# Reading an Antibody Interface on a RAMA Domain

## The target and its site

The target is a RAMA domain-containing protein from the bacterium Actinomadura; the sequence shown may be one domain of it. The binder is an antibody Fv, a heavy and a light variable domain. Residues are numbered sequentially along each chain shown, not by an antibody scheme.

Target sequence: MIGFGDDPNSVLRRLAGLNATVSPRVGNRVEDQPNEHKDGKLLPLIEAGRLRAGDMLIWRRPRKKETYRATVTERGCIRLEDGEVFTDPSPAAAKLAGQQTNGWDAWKFDGTKLNDLK

Starting binder, heavy then light: VH: EVQLVESGGGLVQPGGSLRLSCAASGFTISSYLMHWVRQAPGKGLEWVAYISAKEDETDYADSVKGRFTISADTSKNTAYLQMNSLRAEDTAVYYCARSEDTKDDDTPLYFDYWGQGTLVTVSS VL: DIQMTQSPSSLSASVGDRVTITCRASQDILRQLAWYQQKPGKAPKLLIYSASTLQSGVPSRFSGSGSGTDFTLTISSLQPEDFATYYCQQYWSLPLTFGQGTKVEIK

Here is the predicted structure of the unmutated complex.
Amino acid sequence: MIGFGDDPNSVLRRLAGLNATVSPRVGNRVEDQPNEHKDGKLLPLIEAGRLRAGDMLIWRRPRKKETYRATVTERGCIRLEDGEVFTDPSPAAAKLAGQQTNGWDAWKFDGTKLNDLK
Amino acid sequence: EVQLVESGGGLVQPGGSLRLSCAASGFTISSYLMHWVRQAPGKGLEWVAYISAKEDETDYADSVKGRFTISADTSKNTAYLQMNSLRAEDTAVYYCARSEDTKDDDTPLYFDYWGQGTLVTVSS
Amino acid sequence: DIQMTQSPSSLSASVGDRVTITCRASQDILRQLAWYQQKPGKAPKLLIYSASTLQSGVPSRFSGSGSGTDFTLTISSLQPEDFATYYCQQYWSLPLTFGQGTKVEIK
Repeated sequence: MIGFGDDPNSVLRRLAGLNATVSPRVGNRVEDQPNEHKDGKLLPLIEAGRLRAGDMLIWRRPRKKETYRATVTERGCIRLEDGEVFTDPSPAAAKLAGQQTNGWDAWKFDGTKLNDLK
Repeated sequence: EVQLVESGGGLVQPGGSLRLSCAASGFTISSYLMHWVRQAPGKGLEWVAYISAKEDETDYADSVKGRFTISADTSKNTAYLQMNSLRAEDTAVYYCARSEDTKDDDTPLYFDYWGQGTLVTVSS
Repeated sequence: DIQMTQSPSSLSASVGDRVTITCRASQDILRQLAWYQQKPGKAPKLLIYSASTLQSGVPSRFSGSGSGTDFTLTISSLQPEDFATYYCQQYWSLPLTFGQGTKVEIK
């Protein structure tokens, strides 16, 4: 196991950890996500035992007929399905909605708003 | 006291039209989603349509798309269901119901208040 | 569309019995499920939302449980006024869909 950390990238290592670099294939590039190792706004919830790294967050939009999923990173960031990592739930939600959005009310863990886990 | 009162049901021939009304009191319909839910005699419940009067947003069950139109008049605090090209399978009690209207998108689409229903019978 | 399947279709029970009605969704709906009671000639009445949250004014003998695809409505001690048909409803996605109903008859 190496850090993917690290710079994470090792990532290219990252995958290495579990892998060394991936087999080199044209078009197989993974862009680094530097926010993954920054302290995110969810970290206090992890430290309080109310979330854990790897937990899935869900944002349902039934009237828009969309559902978004994300995961909590080790340092309390939120990672979207496309791999992009945000330190704050609100910009992550805003990217998906295309407008300003309060991610603390949008994202839920096990049916509970992030704002209600505080 | 929240109340929903449906009216406009009756007997109509296939191919005909009816307009149902749902008069609301005790709340402002622009603050809620207004729905129609129907129940054929001796059968279960079927969601038909909703409207957000605030956002002028609607959606319909596939069984009624293109034939039914939900609308609202906020000055009368009333929702409507215009039913055209009626078929025998549209025979049902039609209930008006409300659900919370939230700007966040995890909308709680369950019905805390219902009207008494109005019977629509489509028969030759 | 999400299909909701209730069982049983009907049941008979005595006053005081514990009654259990189940509802299964054709896909994972988390806890986006409501239960309604409907008495003959009346509109449905909301009993439970979010799978297990009791609506204000509903007697505490009613309870709901479940998450994902399998849900249960329980009446801990059946009363004469509980003679009715019960419906589950998913609100995970449009179109909103209901179970076929469970008719509860009191012996």

Structures and binding effects alike are computed, not measured: plausible, but still predictions.

The site is centered on a strand, I58 to R61, and the turn after it, P62 and R63. K65 and T67 follow on the next strand. Nearby lie a loop around N102, a short helical stretch with D105 and A106, and a loop holding K108, D110 and G111. The surface is rich in positive charge, with a few greasy patches such as I58 and P62.

The starting binder answers with acids. Heavy E55, E57 and D101 form salt bridges with target R63, and heavy D59 pairs with target K65. Heavy L109 rests on target P62, light L30 on target I58, and light W92 on target R60 and T67.

## The heavy H3 loop

The first mutation is heavy T107D, in H3. The threonine lies against target R63. Relative to the starting design, T107D is predicted to strengthen the association with the target, so it is carried forward. D107 forms a salt bridge with R63, and its backbone hydrogen-bonds to target R60. Opposite charges probably help, though heavy Y50 and light L94 also gain contact with R63.

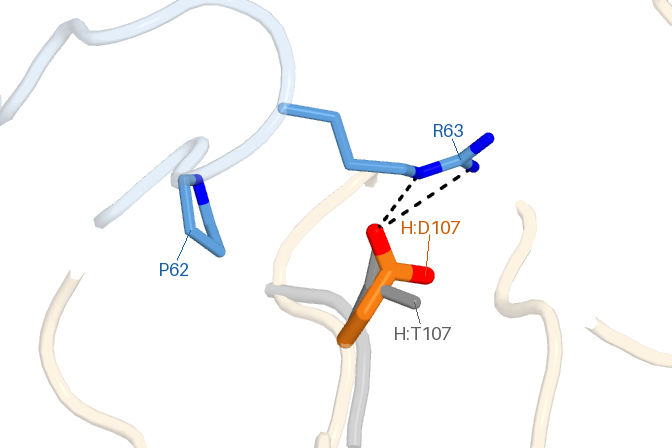
Heavy T107D beside target P62 and R63, with the old side chain gray, the new one orange and the target's residues blue. The close-ups each come from a single predicted structure, whose polar contacts are dashed; the description keeps to bonds found in a majority of the models.

The second mutant carries heavy D105Y. The old aspartate, also in H3, has a salt bridge with target R61. The D105Y mutant is predicted to show stronger binding than the working design, and it becomes the new one. The pose shifts: heavy Y105 leaves R61 and settles against target D105 and A106. Light R31 now touches target G111, and light S93 hydrogen-bonds to target R60. A likely reason is that the larger aromatic ring offers more contact surface, although some acidic contacts are lost.

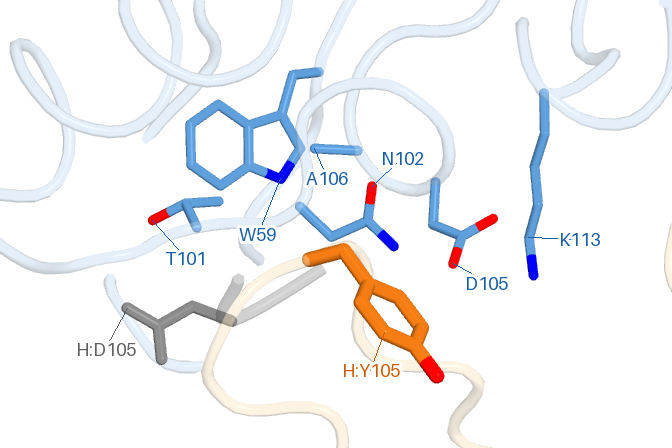
Heavy D105Y near target W59, T101, N102, D105, A106 and K113, with the old binder laid onto the new pose.

Next comes heavy D107G. In the working design D107 touches target P62 and R63 and holds its salt bridge with R63. What is modeled here is the loss of the whole side chain, and it appears to leave binding to the target about unchanged. The working design stays as it was. G107 keeps no lasting contact with the target, so the D107 salt bridge seems to add little in this pose, and the first mutant's gain cannot be pinned on it alone.

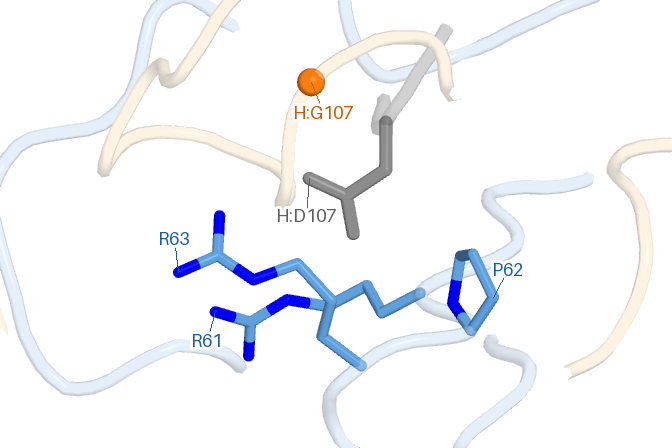
Heavy D107G beside target R61, P62 and R63.

The following mutant pairs heavy Y105D with light L30F. Y105 covers target D105 and A106; L30, in L1, sits on target I58. If both mutations were made, binding to the target would probably be compromised, and neither is kept. Heavy D105 returns to its salt bridge with target R61, while light F30 reaches target M56 as well as I58. The pose moves again, and the contacts of light R31 and S93 disappear. Losing the tyrosine's aromatic surface may contribute, but the pair cannot be separated.

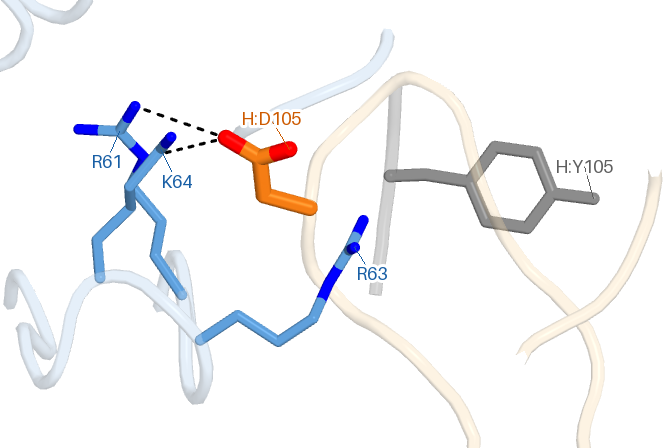
Heavy Y105D near target R61, R63 and K64, with the old binder laid onto the new pose.

## H2 and H3 around R63

Heavy S52R moves to H2, where the serine makes only slight contact with target R63. Relative to the working design, S52R is predicted to leave the association with the target about the same, and it is not carried forward. The new arginine sits near R63, positive beside positive, and heavy D101 loses its salt bridge there. Both changes look unfavorable, so the contacts do not explain why the predicted effect is so small.

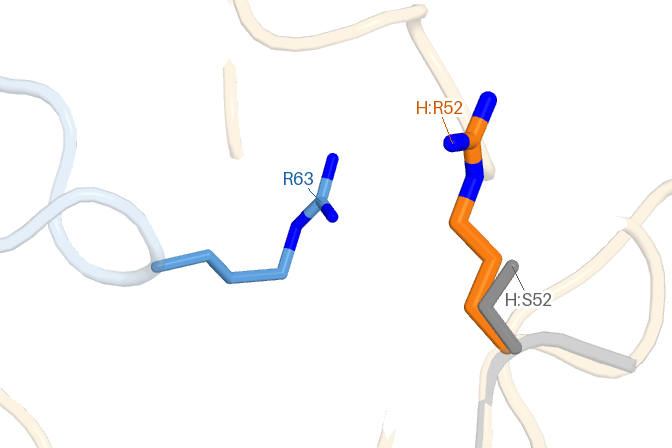
Heavy S52R near target R63, with the old binder laid onto the new pose.

Now heavy Y105S arrives together with light Y91S. Heavy Y105 holds its place against target D105 and A106; light Y91, in L3, only grazes target P62. The double mutant is expected to show far weaker binding than the working design, which remains in place. Heavy S105 has little hold on target R60 and P62, and light L30 loses I58. Light S91 gains a backbone hydrogen bond to R60, and light R31 a salt bridge with target D110. Serine's small size at 105 is a plausible part of the cost, but the Y91S share is unknown.

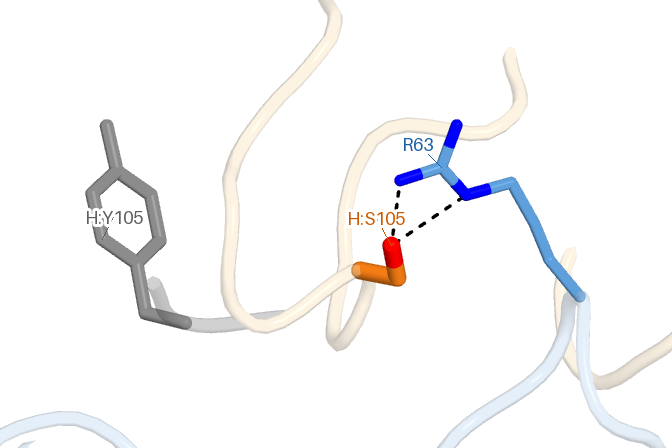
Heavy Y105S near target R63, with the old binder laid onto the new pose.

Heavy L109Q changes a leucine of H3 that rests on target P62. What is modeled is a greasy side chain replaced by a polar one, and it appears to impair binding to the target severely. The leucine stays. Q109 finds no stable partner on the target, and light L30, R31 and W92 lose their contacts with I58, G111 and T67 respectively. The likely reason is polarity: glutamine suits a greasy proline less well than leucine does.

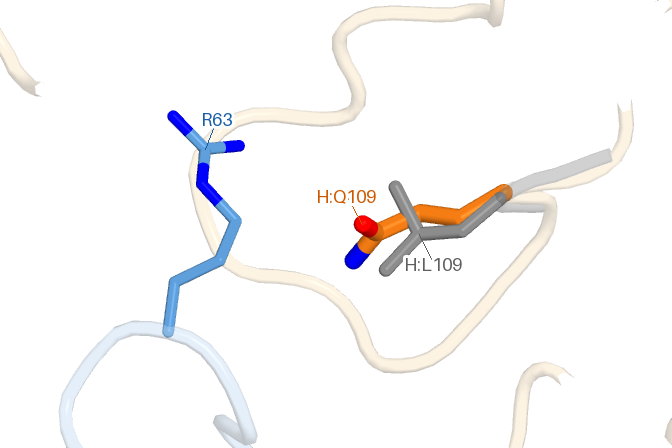
Heavy L109Q near target R63, with the old binder laid onto the new pose.

Heavy D107I returns to the residue beside target P62 and R63, where the aspartate has its salt bridge. If D107I were made, binding to the target would probably be compromised, so D107 remains. I107 still touches R63, but without a charge to pair with it, and light L94 loses that arginine. Since glycine also lacks the charge and was predicted to be about neutral, the missing salt bridge is not a sufficient reason. A bulky greasy side chain next to an arginine may be the poorer fit.

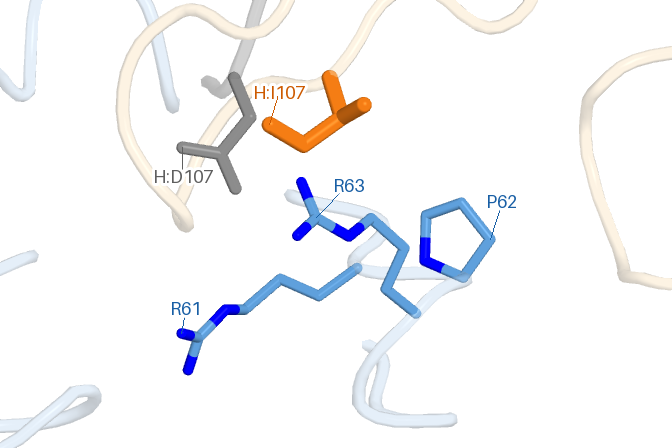
Heavy D107I beside target R61, P62 and R63.

## The light L3 loop

Light W92E replaces the tryptophan that lies over target R60 and T67 and whose backbone hydrogen-bonds to R60. Relative to the working design, W92E is predicted to weaken the association with the target greatly, and W92 is retained. E92 gains a salt bridge with R60 but gives up T67 and the backbone hydrogen bond. Light L30, R31 and S93 lose contacts too. One new charge pair probably does not repay the lost aromatic surface.

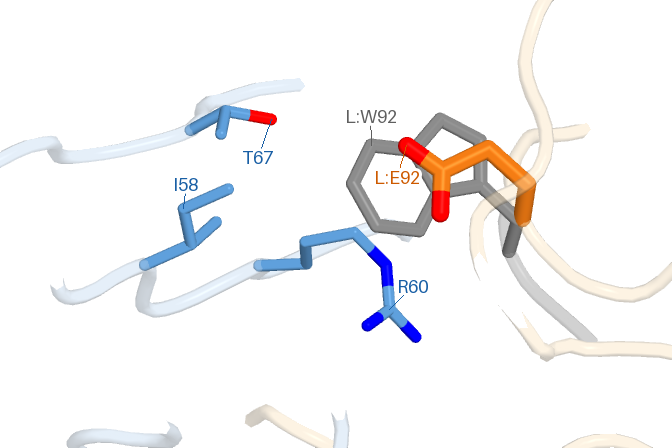
Light W92E near target I58, R60 and T67.

The next mutant combines light W92D with light S93W, moving the tryptophan one place along. Before the change, W92 covers R60 and T67, and S93 hydrogen-bonds to R60. This mutant is predicted to show weaker binding than the working design, which is unchanged. D92 forms a salt bridge with R60, and W93 spreads over target R60, K65 and E66. An aromatic ring at 93 does not appear to make up for its absence at 92, though the two effects cannot be told apart.

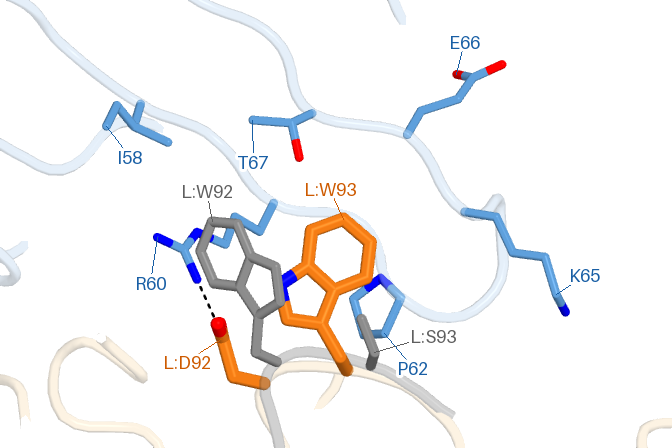
Light W92D and S93W near target I58, R60, P62, K65, E66 and T67.

Light L94R alters the leucine that leans on target R63. What is modeled is a longer, positively charged side chain, and it appears to impair binding to the target severely. L94 stays. The model does not settle on a reliable placement, so there are no new contacts to interpret. Positive charge near R63 and K65 is a plausible problem, and so is the added size.

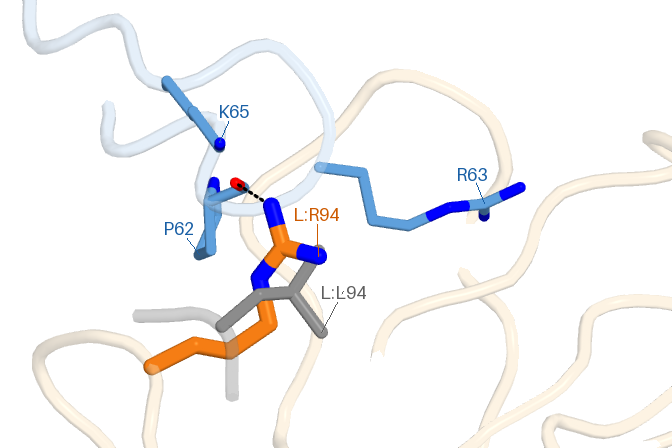
Light L94R near target P62, R63 and K65.

Heavy L33W and light W92Q come as a pair. Heavy L33, in H1, touches target R63; W92 has its usual place over R60 and T67. If both were made, binding to the target would probably be badly compromised, and neither is adopted. Again the modeled placement is too uncertain to read contacts from. Losing the aromatic ring at 92 may matter, but the effect of L33W is hidden within the pair.

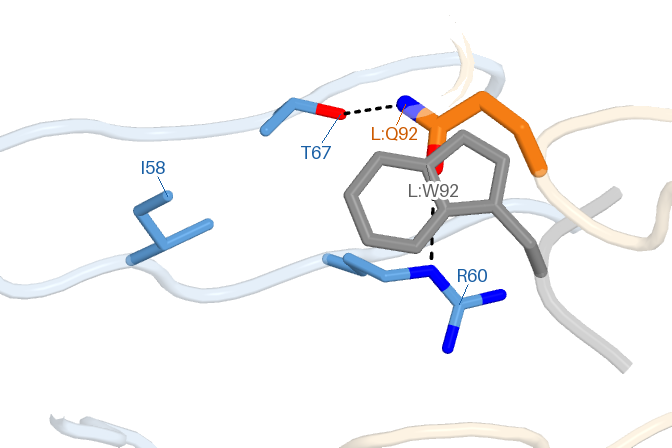
Light W92Q near target I58, R60 and T67.

## The tip of H3

Two neighbors change together here: heavy D106W and heavy D107E. D106 has a salt bridge with target K108, and D107 has one with target R63. Relative to the working design, the pair is predicted to strengthen the association with the target, and both mutations are carried forward. W106 spreads over target I58, W59, R60 and K108, and its side chain hydrogen-bonds to the backbone of target A106. E107 touches P62 and R63, and its side chain hydrogen-bonds to the backbone of R63. The broad aromatic surface of W106 likely helps, but the pair does not show how the credit divides.

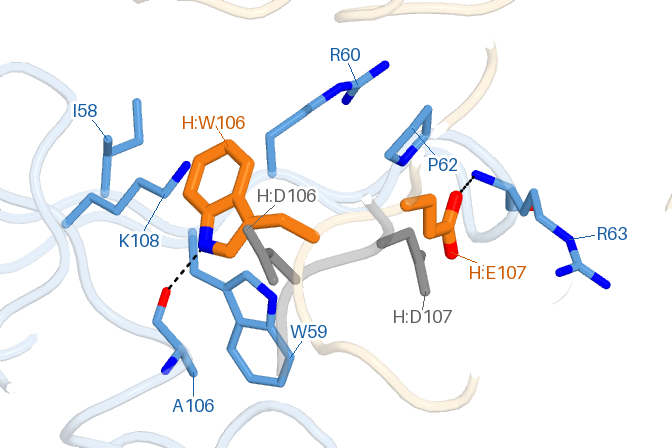
Heavy D106W and D107E near target I58, W59, R60, P62, R63, A106 and K108.

## L1 and the edge of L3

Light L30Q puts a polar side chain where leucine sits on target I58. The L30Q mutant is expected to show weaker binding than the working design, so L30 remains. Q30 still touches I58 and adds G111, but heavy W106 loses I58 and W59, and heavy Y105 loses its hydrogen bond to the backbone of target N102. A polar group facing isoleucine is a likely part of the reason.

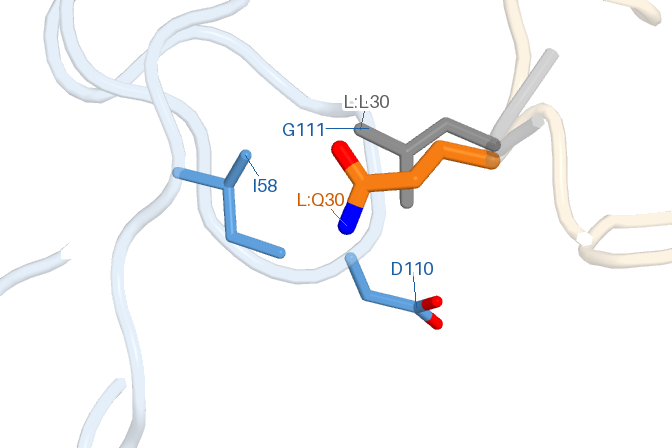
Light L30Q near target I58, D110 and G111.

Heavy D101E and light L30M follow together. D101 holds a salt bridge with target R63, and L30 again covers I58. What is modeled is a pair of mild substitutions, yet it appears to impair binding to the target severely, and the working design is kept. E101 preserves the salt bridge, and M30 touches both I58 and D110. Heavy Y105, however, loses its contacts with N102. The local contacts do not explain so large a predicted drop, nor which mutation causes it.

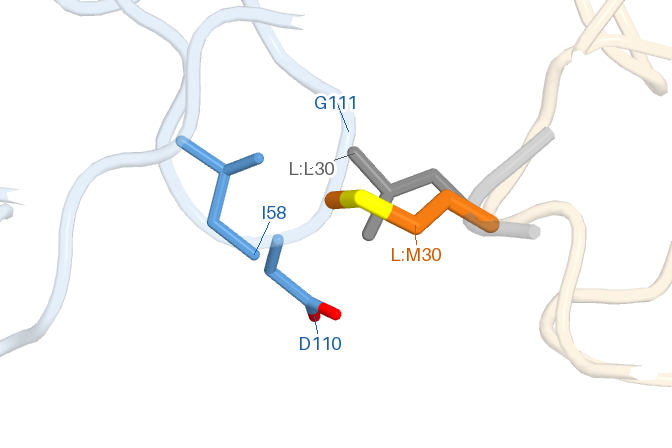
Light L30M near target I58, D110 and G111.

Light L94Y revisits the edge of L3, where the leucine now has only light contact with target P62, R63 and K65. If L94Y were made, binding to the target would probably be badly compromised, and L94 is kept. Yet Y94 sits more firmly on P62 and R63, and heavy E55 gains a salt bridge with R63. The contacts therefore do not explain the result. Tyrosine carries no positive charge, so charge cannot be the whole story at 94; size is one feature it shares with arginine.

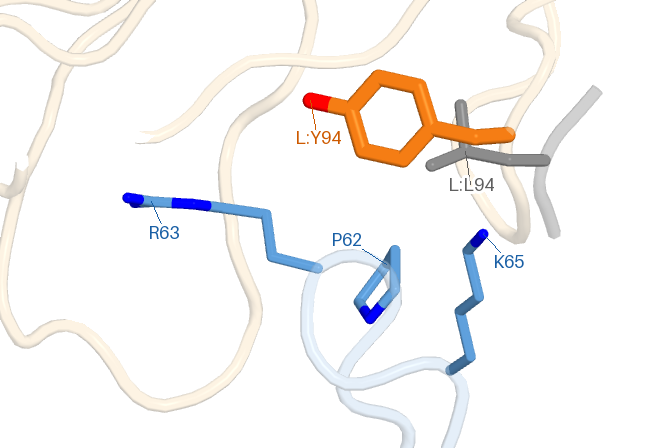
Light L94Y near target P62, R63 and K65.

## The final interface

The overall best is the design carrying heavy D105Y, D106W and T107E, the last reached by way of aspartate. It is predicted to bind far better than the starting design.

Final binder, heavy then light: VH: EVQLVESGGGLVQPGGSLRLSCAASGFTISSYLMHWVRQAPGKGLEWVAYISAKEDETDYADSVKGRFTISADTSKNTAYLQMNSLRAEDTAVYYCARSEDTKDYWEPLYFDYWGQGTLVTVSS VL: DIQMTQSPSSLSASVGDRVTITCRASQDILRQLAWYQQKPGKAPKLLIYSASTLQSGVPSRFSGSGSGTDFTLTISSLQPEDFATYYCQQYWSLPLTFGQGTKVEIK

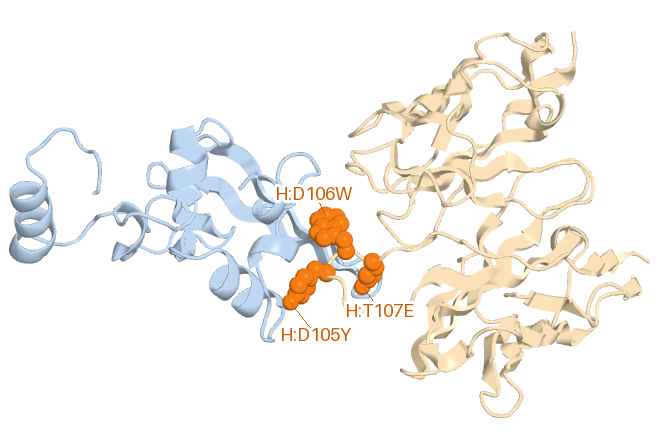
The whole final complex, with the target pale blue, the binder pale orange and the side chains that differ from the start shown as orange spheres.

## What this target wants from a binder

The predictions favor an H3 loop that combines aromatic surface with selected acids. At heavy 105, tyrosine is favored: it reaches target W59, T101, N102, D105 and A106. Aspartate and serine there fared worse, though each came with a second mutation. Tryptophan at 106 and glutamate at 107 are favored as a pair. At 107, isoleucine looks unfavorable, while glycine matched aspartate before that pair arrived.

Greasy contacts matter as well. Heavy L109 should stay greasy against P62, and light L30 suits I58 better than glutamine does; phenylalanine and methionine at 30 were seen only in losing pairs. Light W92 is best kept aromatic over I58 and R60, since an acid there is predicted to cost a great deal despite its salt bridge. Light L94 is best left alone, as both larger replacements look very costly.

Around R63 and K65, the acids at heavy 57, 59 and 101 match the target's positive charge, although none was tested alone. Added positive charge brings no predicted benefit: it looks neutral at heavy 52 and harmful at light 94. The broader lesson is that a new salt bridge is not enough if it costs a well-placed aromatic or greasy side chain.